Biochemist: The target is a bacterial anti-sigma factor antagonist: MFQEFSVVDNEVQVTLTGSIYVEEATAIRAKLIEYIDQGFRRFVITMQNVDYIDSSGLGVLVAVQKRAVQNGGGVAIKGIQGIVKELFELTRLNKVFEIL

The starting minibinder is: SEYKIKGINLSPDGGDISLRVRYADDDGDEEFYDFIFRPNDKESRKIIRRYFIEYFRENLGDYFDFLQ

Backbone model:
């Protein structure tokens, strides 16, 4: 699992690679909450190299989206494919997030 | 005590989806339910979605109401 975080023009840019299970989801959540607590509200999460994600990972994305929207921003998801794209469609998360 | 949904693990299984649903009670006793679902099958998609809705309701609380 590989995670990169950066800020460009008040937008938190996240790149995730590999599989997202409970340990990975916990780490991602902690980092994103740090940005939310600092006042960031716009997030772009690139997932083109994410092979698999379980309910823990999806739950983190939903929780962060709720916080970002409450603060006037939101989370965009970029590059979902394969099983991950199917999971978004099955759970209707593709209607919750901006899909790039 | 009452078992509550604590996790849903999914993995590819050829052209299908292998799903493991994990329940636990207050004492930490765990039960697992394993399914093979076909993503293009309407009934399989309904079942998978119901498990995720149950998981979101149990573990995300008020945040889930936004998703419905």
């Amino acid at each position: 699992m590989f995670q990169e975080f950066s800020v460009v023009d008040n937008e938190v840019q996240v790149t995730l690679t590999g599989s997202i299970y409970v340990e990975e989801a916990t780490a991602i959540r902690a980092k994103l909450i740090e940005y939310i607590d600092q006042g960031f509200r716009r997030f772009v999460i690139t997932m083109q190299n994410v092979d698999y994600i379980d309910s823990s990972g999806l739950g983190v994305l939903v929780a962060v989206q709720k916080r970002a929207v409450q603060n006037g921003g939101g989370v965009a998801i970029k590059g979902i494919q394969g099983i991950v794209k199917e999971l978004f469609e099955l759970t209707r998360l593709n209607k919750v997030f901006e899909i790039l | 005590s009452e078992y509550k949904i604590k996790g849903i693990n999914l993995s590819p299984d050829g052209g299908d989806i292998s799903l493991r649903v994990r329940y636990a009670d207050d004492d930490g006793d765990e039960e697992f339910y394993d399914f093979i679902f076909r993503p293009n099958d309407k009934e399989s998609r309904k079942i998978i979605r119901r498990y995720f809705i149950e998981y979101f309701r149990e573990n995300l609380g008020d945040y889930f109401d936004f998703l419905q």

Structural biologist: Every structure and outcome here comes from computed predictions, not measurements.

Biochemist: The first candidate combines S11D, Y55M and Y63A. The binder's S11 grazes target Y52, its Y55 rests on target S55, and its Y63 on target K66. Does complementarity improve?

Structural biologist: No, predicted binding worsens sharply, with no reliable pose. Losing two aromatic rings may matter, but no single mutation can be blamed.

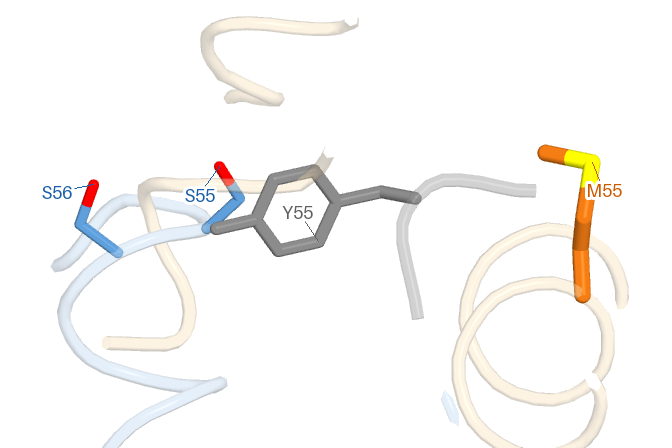
Y55M near target S55 and S56, overlaid on the earlier pose, with the old side chain gray, the new orange and target residues blue. The close-ups each come from a single predicted structure, whose polar contacts are dashed; a bond that most other predictions lack is treated as absent in the text.

Biochemist: Binder P12 lies against target Y52. What is the impact of P12F?

Structural biologist: Predicted binding strength is essentially unaffected. The ring reaches target I83, E86 and L90, but binder F52 loses target L58 and L87, perhaps cancelling the gain. The starting design remains the incumbent.

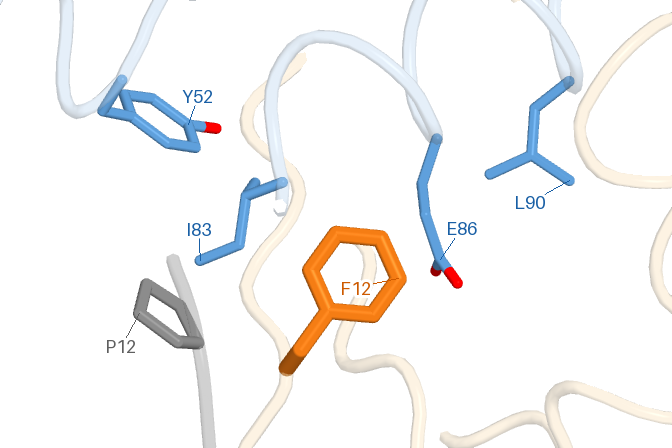
P12F with target Y52, I83, E86 and L90.

Biochemist: Binder R45 forms a salt bridge with target E86 and leans on L90. Does R45F make a weaker binder?

Structural biologist: Yes, far weaker in the prediction, and its placement is uncertain. Phenylalanine probably cannot replace a flexible, positive side chain beside that glutamate.

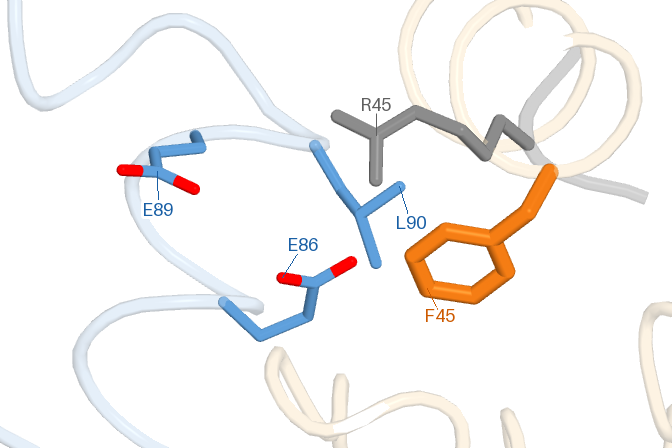
R45F near target E86, E89 and L90, overlaid on the earlier pose.

Biochemist: The binder's helical F52 nestles among target S55, L58, L87 and T91. Does binding rise after F52N?

Structural biologist: No, it is predicted to fall steeply, leaving no dependable pose. A small amide presumably cannot fill that largely hydrophobic site.

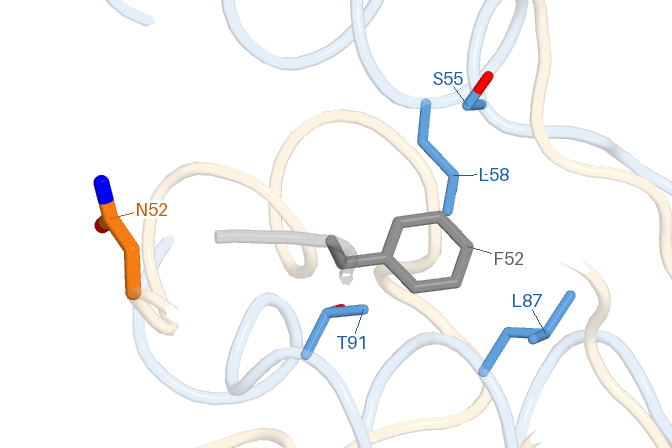
F52N near target S55, L58, L87 and T91, overlaid on the earlier pose.

Biochemist: I8, on the binder's first strand, touches target S55 and hydrogen-bonds to it through the backbone. Does I8W improve the fit?

Structural biologist: No, modelled binding is much worse, with no convincing arrangement. The bulky indole may keep the backbones apart.

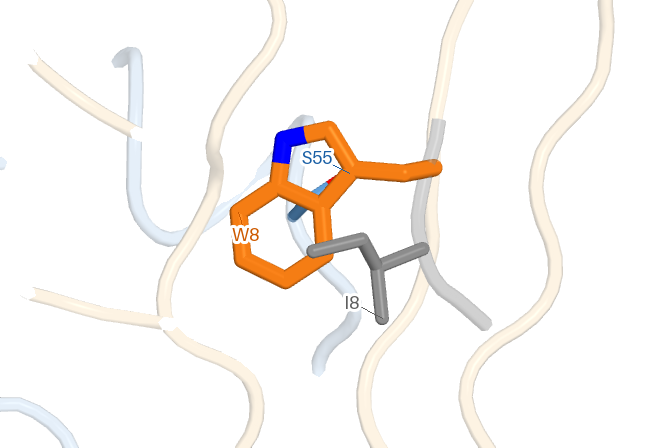
I8W near target S55, overlaid on the earlier pose.

Biochemist: R45V and Y55H together replace the binder's contacts with target E86 and L90, and with S55, respectively. What is their impact?

Structural biologist: Predicted strength decreases greatly, and the docking is unresolved. Valine cannot form the salt bridge and histidine is a smaller ring; either could be responsible.

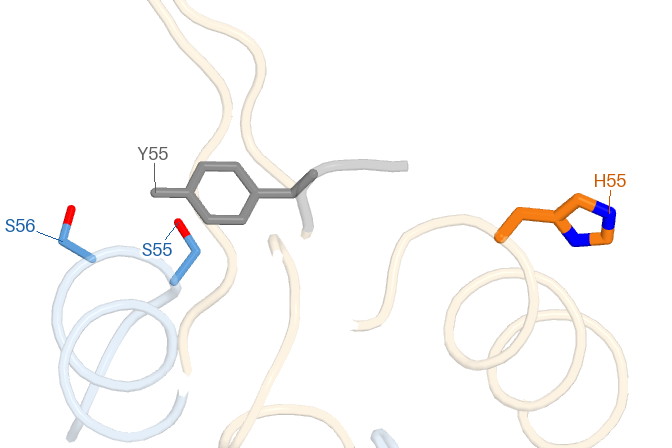
Y55H near target S55 and S56, overlaid on the earlier pose.

Biochemist: Might F52D, at the binder position contacting target S55, L58, L87 and T91, weaken binding?

Structural biologist: Yes, the prediction is far weaker, without a trustworthy pose. Like asparagine, aspartate is small and polar, and burying its charge among leucines is probably costly.

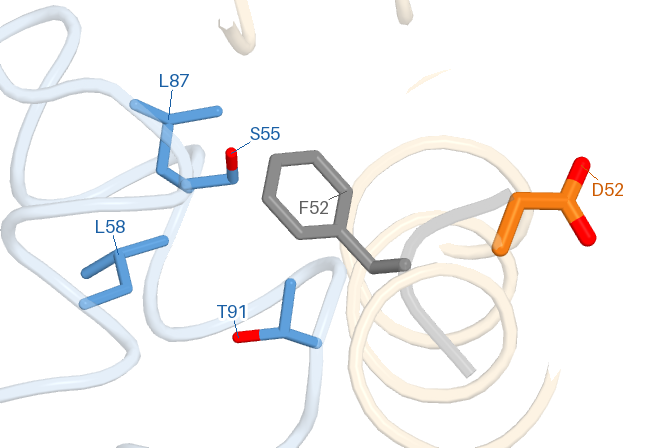
F52D near target S55, L58, L87 and T91, overlaid on the earlier pose.

Biochemist: Does binding rise with Y55T alone, replacing the binder's ring on target S55?

Structural biologist: No, computed binding drops heavily, and no clear pose emerges. The tyrosine itself evidently matters, perhaps by covering surface that threonine, methionine and histidine cover less well.

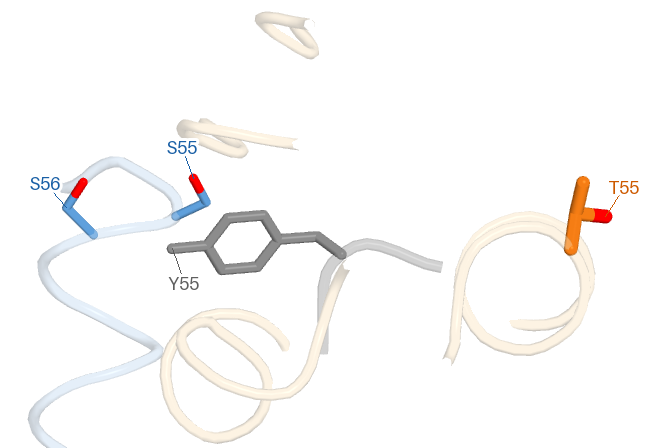
Y55T near target S55 and S56, overlaid on the earlier pose.

Biochemist: Binder L10 meets target L87. Does L10K improve complementarity?

Structural biologist: No, predicted binding worsens, though less drastically, and the pose is doubtful. A charge probably suits the neighboring leucine poorly.

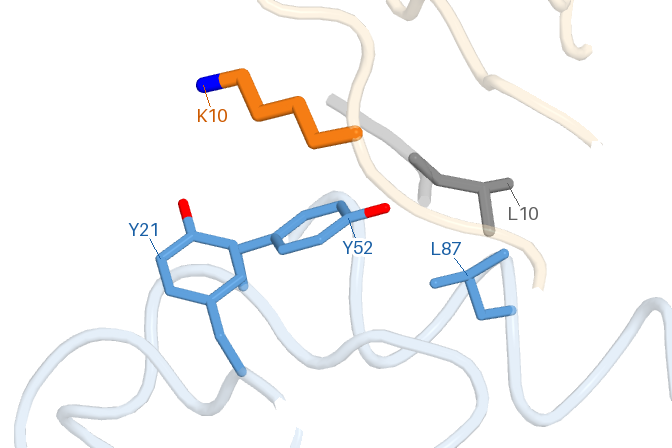
L10K with target Y21, Y52 and L87.

Biochemist: What do I8Q and L10D do, where the binder meets target S55 and L87 respectively?

Structural biologist: Predicted strength decreases sharply, with no credible placement. Both trade hydrophobic side chains for polar ones, but their effects cannot be separated.

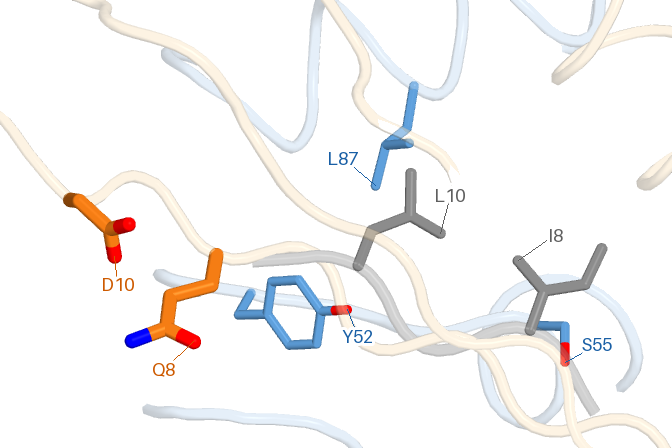
I8Q and L10D near target Y52, S55 and L87, overlaid on the earlier pose.

Biochemist: Binder L10 touches target L87, and P12 target Y52. I wonder whether L10P with P12F gives a weaker binder.

Structural biologist: Not weaker; predicted to be much stronger, in fact, and this becomes the incumbent. P10 fits against target Y52, D54 and L87, with a backbone hydrogen bond to Y52, while F12 covers target I83, E86 and L90. Binder I17, R49 and F56 gain target L90, T91 and G59 respectively. Since P12F alone was neutral, the proline seems important, possibly by holding the backbone in a suitable shape.

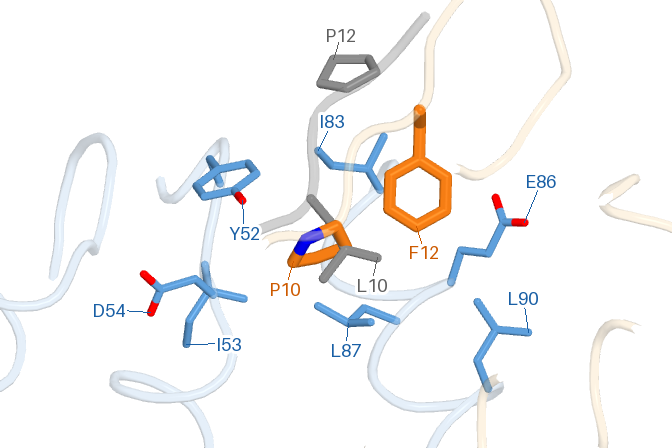
L10P and P12F with target Y52, I53, D54, I83, E86, L87 and L90.

Biochemist: Does binding rise after F12N, replacing that ring on target I83, E86 and L90?

Structural biologist: No, it stays roughly flat in the prediction, so the incumbent keeps F12. N12 finds no lasting partner, and the new I17, R49 and F56 contacts vanish. Binder P39, I48 and F66 pick up target E86, L90 and Q65 respectively, which may compensate.

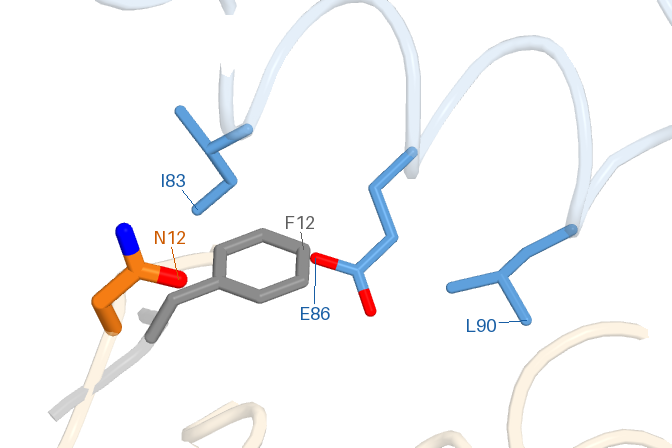
F12N with target I83, E86 and L90.

Biochemist: The binder's helical L60 sits on target G59 and V62. Does L60V improve complementarity?

Structural biologist: Yes, predicted binding improves, and V60 is carried forward. It contacts target G59 and A63; a shorter side chain may sit more snugly against these small helical residues.

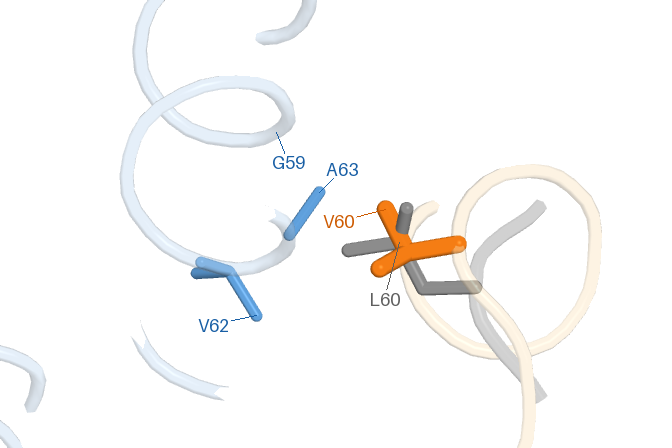
L60V with target G59, V62 and A63.

Biochemist: Next are F37L, P39I and Y51L. Binder F37 and Y51 make no steady target contact, while P39, in a loop, brushes target E86. What is the impact?

Structural biologist: Predicted strength increases, and all three join the incumbent. I39 settles on target E86 and L90, although binder I17 loses L90, and neither new leucine engages the target. Isoleucine's hydrophobic reach is a plausible cause, but it isn't tested alone.

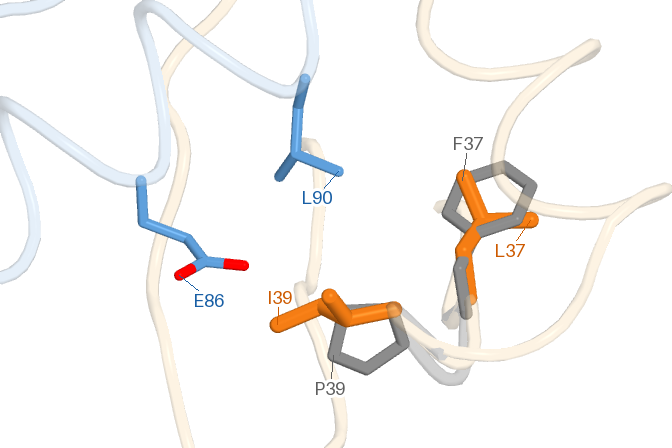
P39I and F37L with target E86 and L90.

Biochemist: G15D and D41S change binder loop residues with no stable target contact. Is this candidate weaker?

Structural biologist: Not weaker, just about equivalent as modelled, and the incumbent stays. Neither new residue engages the target. Binder Y63 gains target V62 while I39 loses target L90, possibly an even trade.

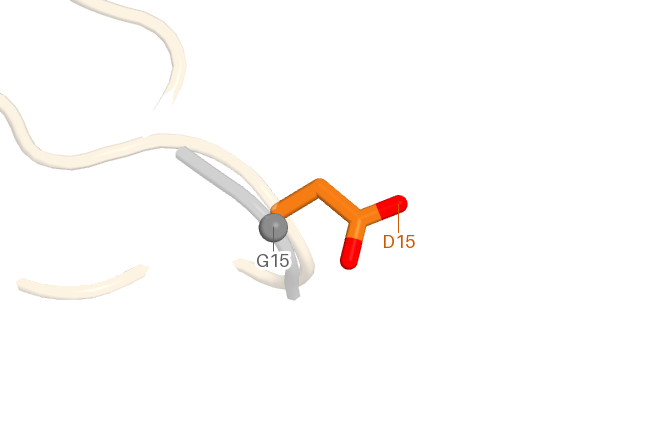
G15D, with no target residue close enough to draw.

Biochemist: Does binding rise with G7D, A24V and R45K? Binder G7 skims target S55, A24 has no regular partner, and R45 now just rests on target L90.

Structural biologist: No, it is predicted to fall a long way. D7 and V24 make no steady contact, K45 hardly reaches L90, and binder N9 loses its hydrogen bond to target D54. Those losses may contribute, but the three mutations are confounded.

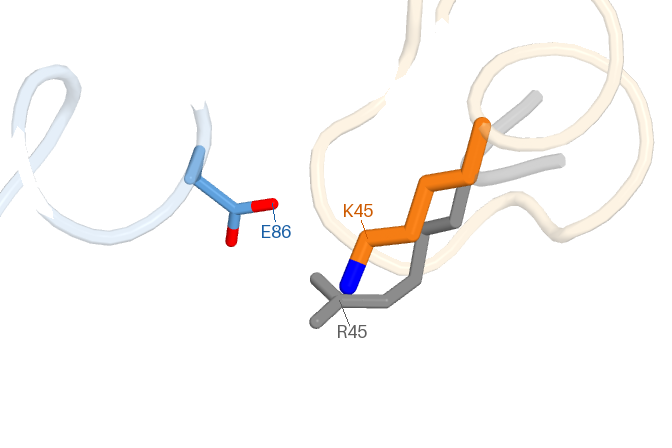
R45K near target E86, with the old binder overlaid on the new pose.

Biochemist: Binder S11 has no persistent target contact in the incumbent. Does S11E improve the interface?

Structural biologist: No, predicted binding worsens greatly. E11 has no steady partner either, so contacts don't explain it. The candidate containing S11D also fared badly, hinting that negative charge is unwelcome here.

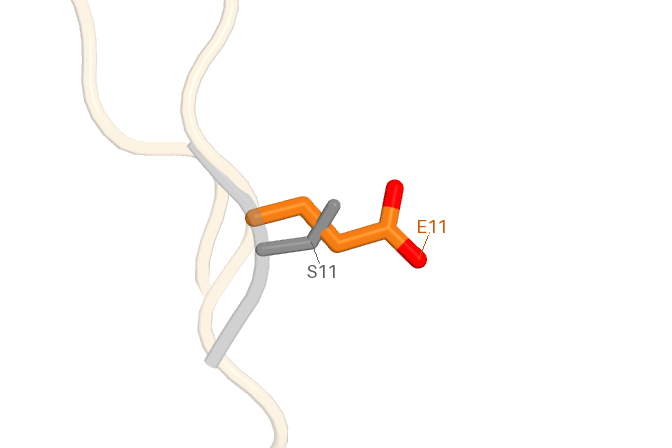
S11E, with no target residue close enough to draw.

Biochemist: Binder D62 grazes target K66, and Q68 has no consistent partner. What is the impact of D62E with Q68N?

Structural biologist: Predicted strength is essentially unaffected, and neither is kept. E62 has no lasting contact and N68 only brushes target R92, as might be expected of conservative changes at the periphery.

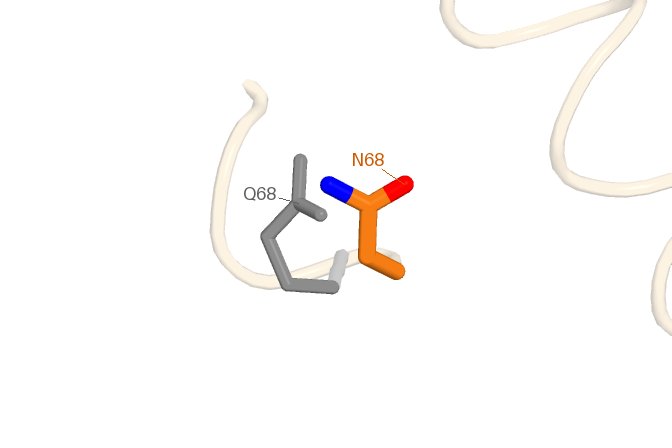
Q68N, with no target residue close enough to draw.

Biochemist: Which design is best overall?

Structural biologist: The incumbent carrying L10P, P12F, F37L, P39I, Y51L and L60V. It has a confidently modelled interface and is predicted to bind far better than the start: SEYKIKGINPSFDGGDISLRVRYADDDGDEEFYDFILRINDKESRKIIRRLFIEYFRENVGDYFDFLQ

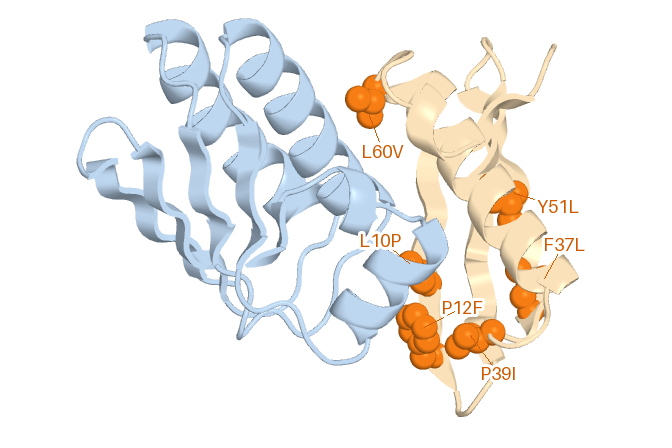
The final complex, with the target pale blue, the binder pale orange and the mutated side chains as orange spheres.

Biochemist: What does this target want from a binder?

Structural biologist: The predictions favor a strand fitted closely against target Y52, D54 and S55, with backbone hydrogen bonds from binder I8 and P10 and another hydrogen bond from N9. On the binder's helix, they favor aromatic F52 among target L58, L87 and T91, tyrosine at 55 over target S55, and compact V60 against target G59 and A63. Binder F56 covers target L58, V62 and L93 as well, though it was never varied.

Around target E86 and L90, they favor keeping binder R45, with hydrophobic support from I39 and I48; the ring at binder position 12 appears dispensable. They argue against small polar residues at binder position 52, tryptophan at 8, charge at 10, glutamate at 11, and replacing R45 or Y55.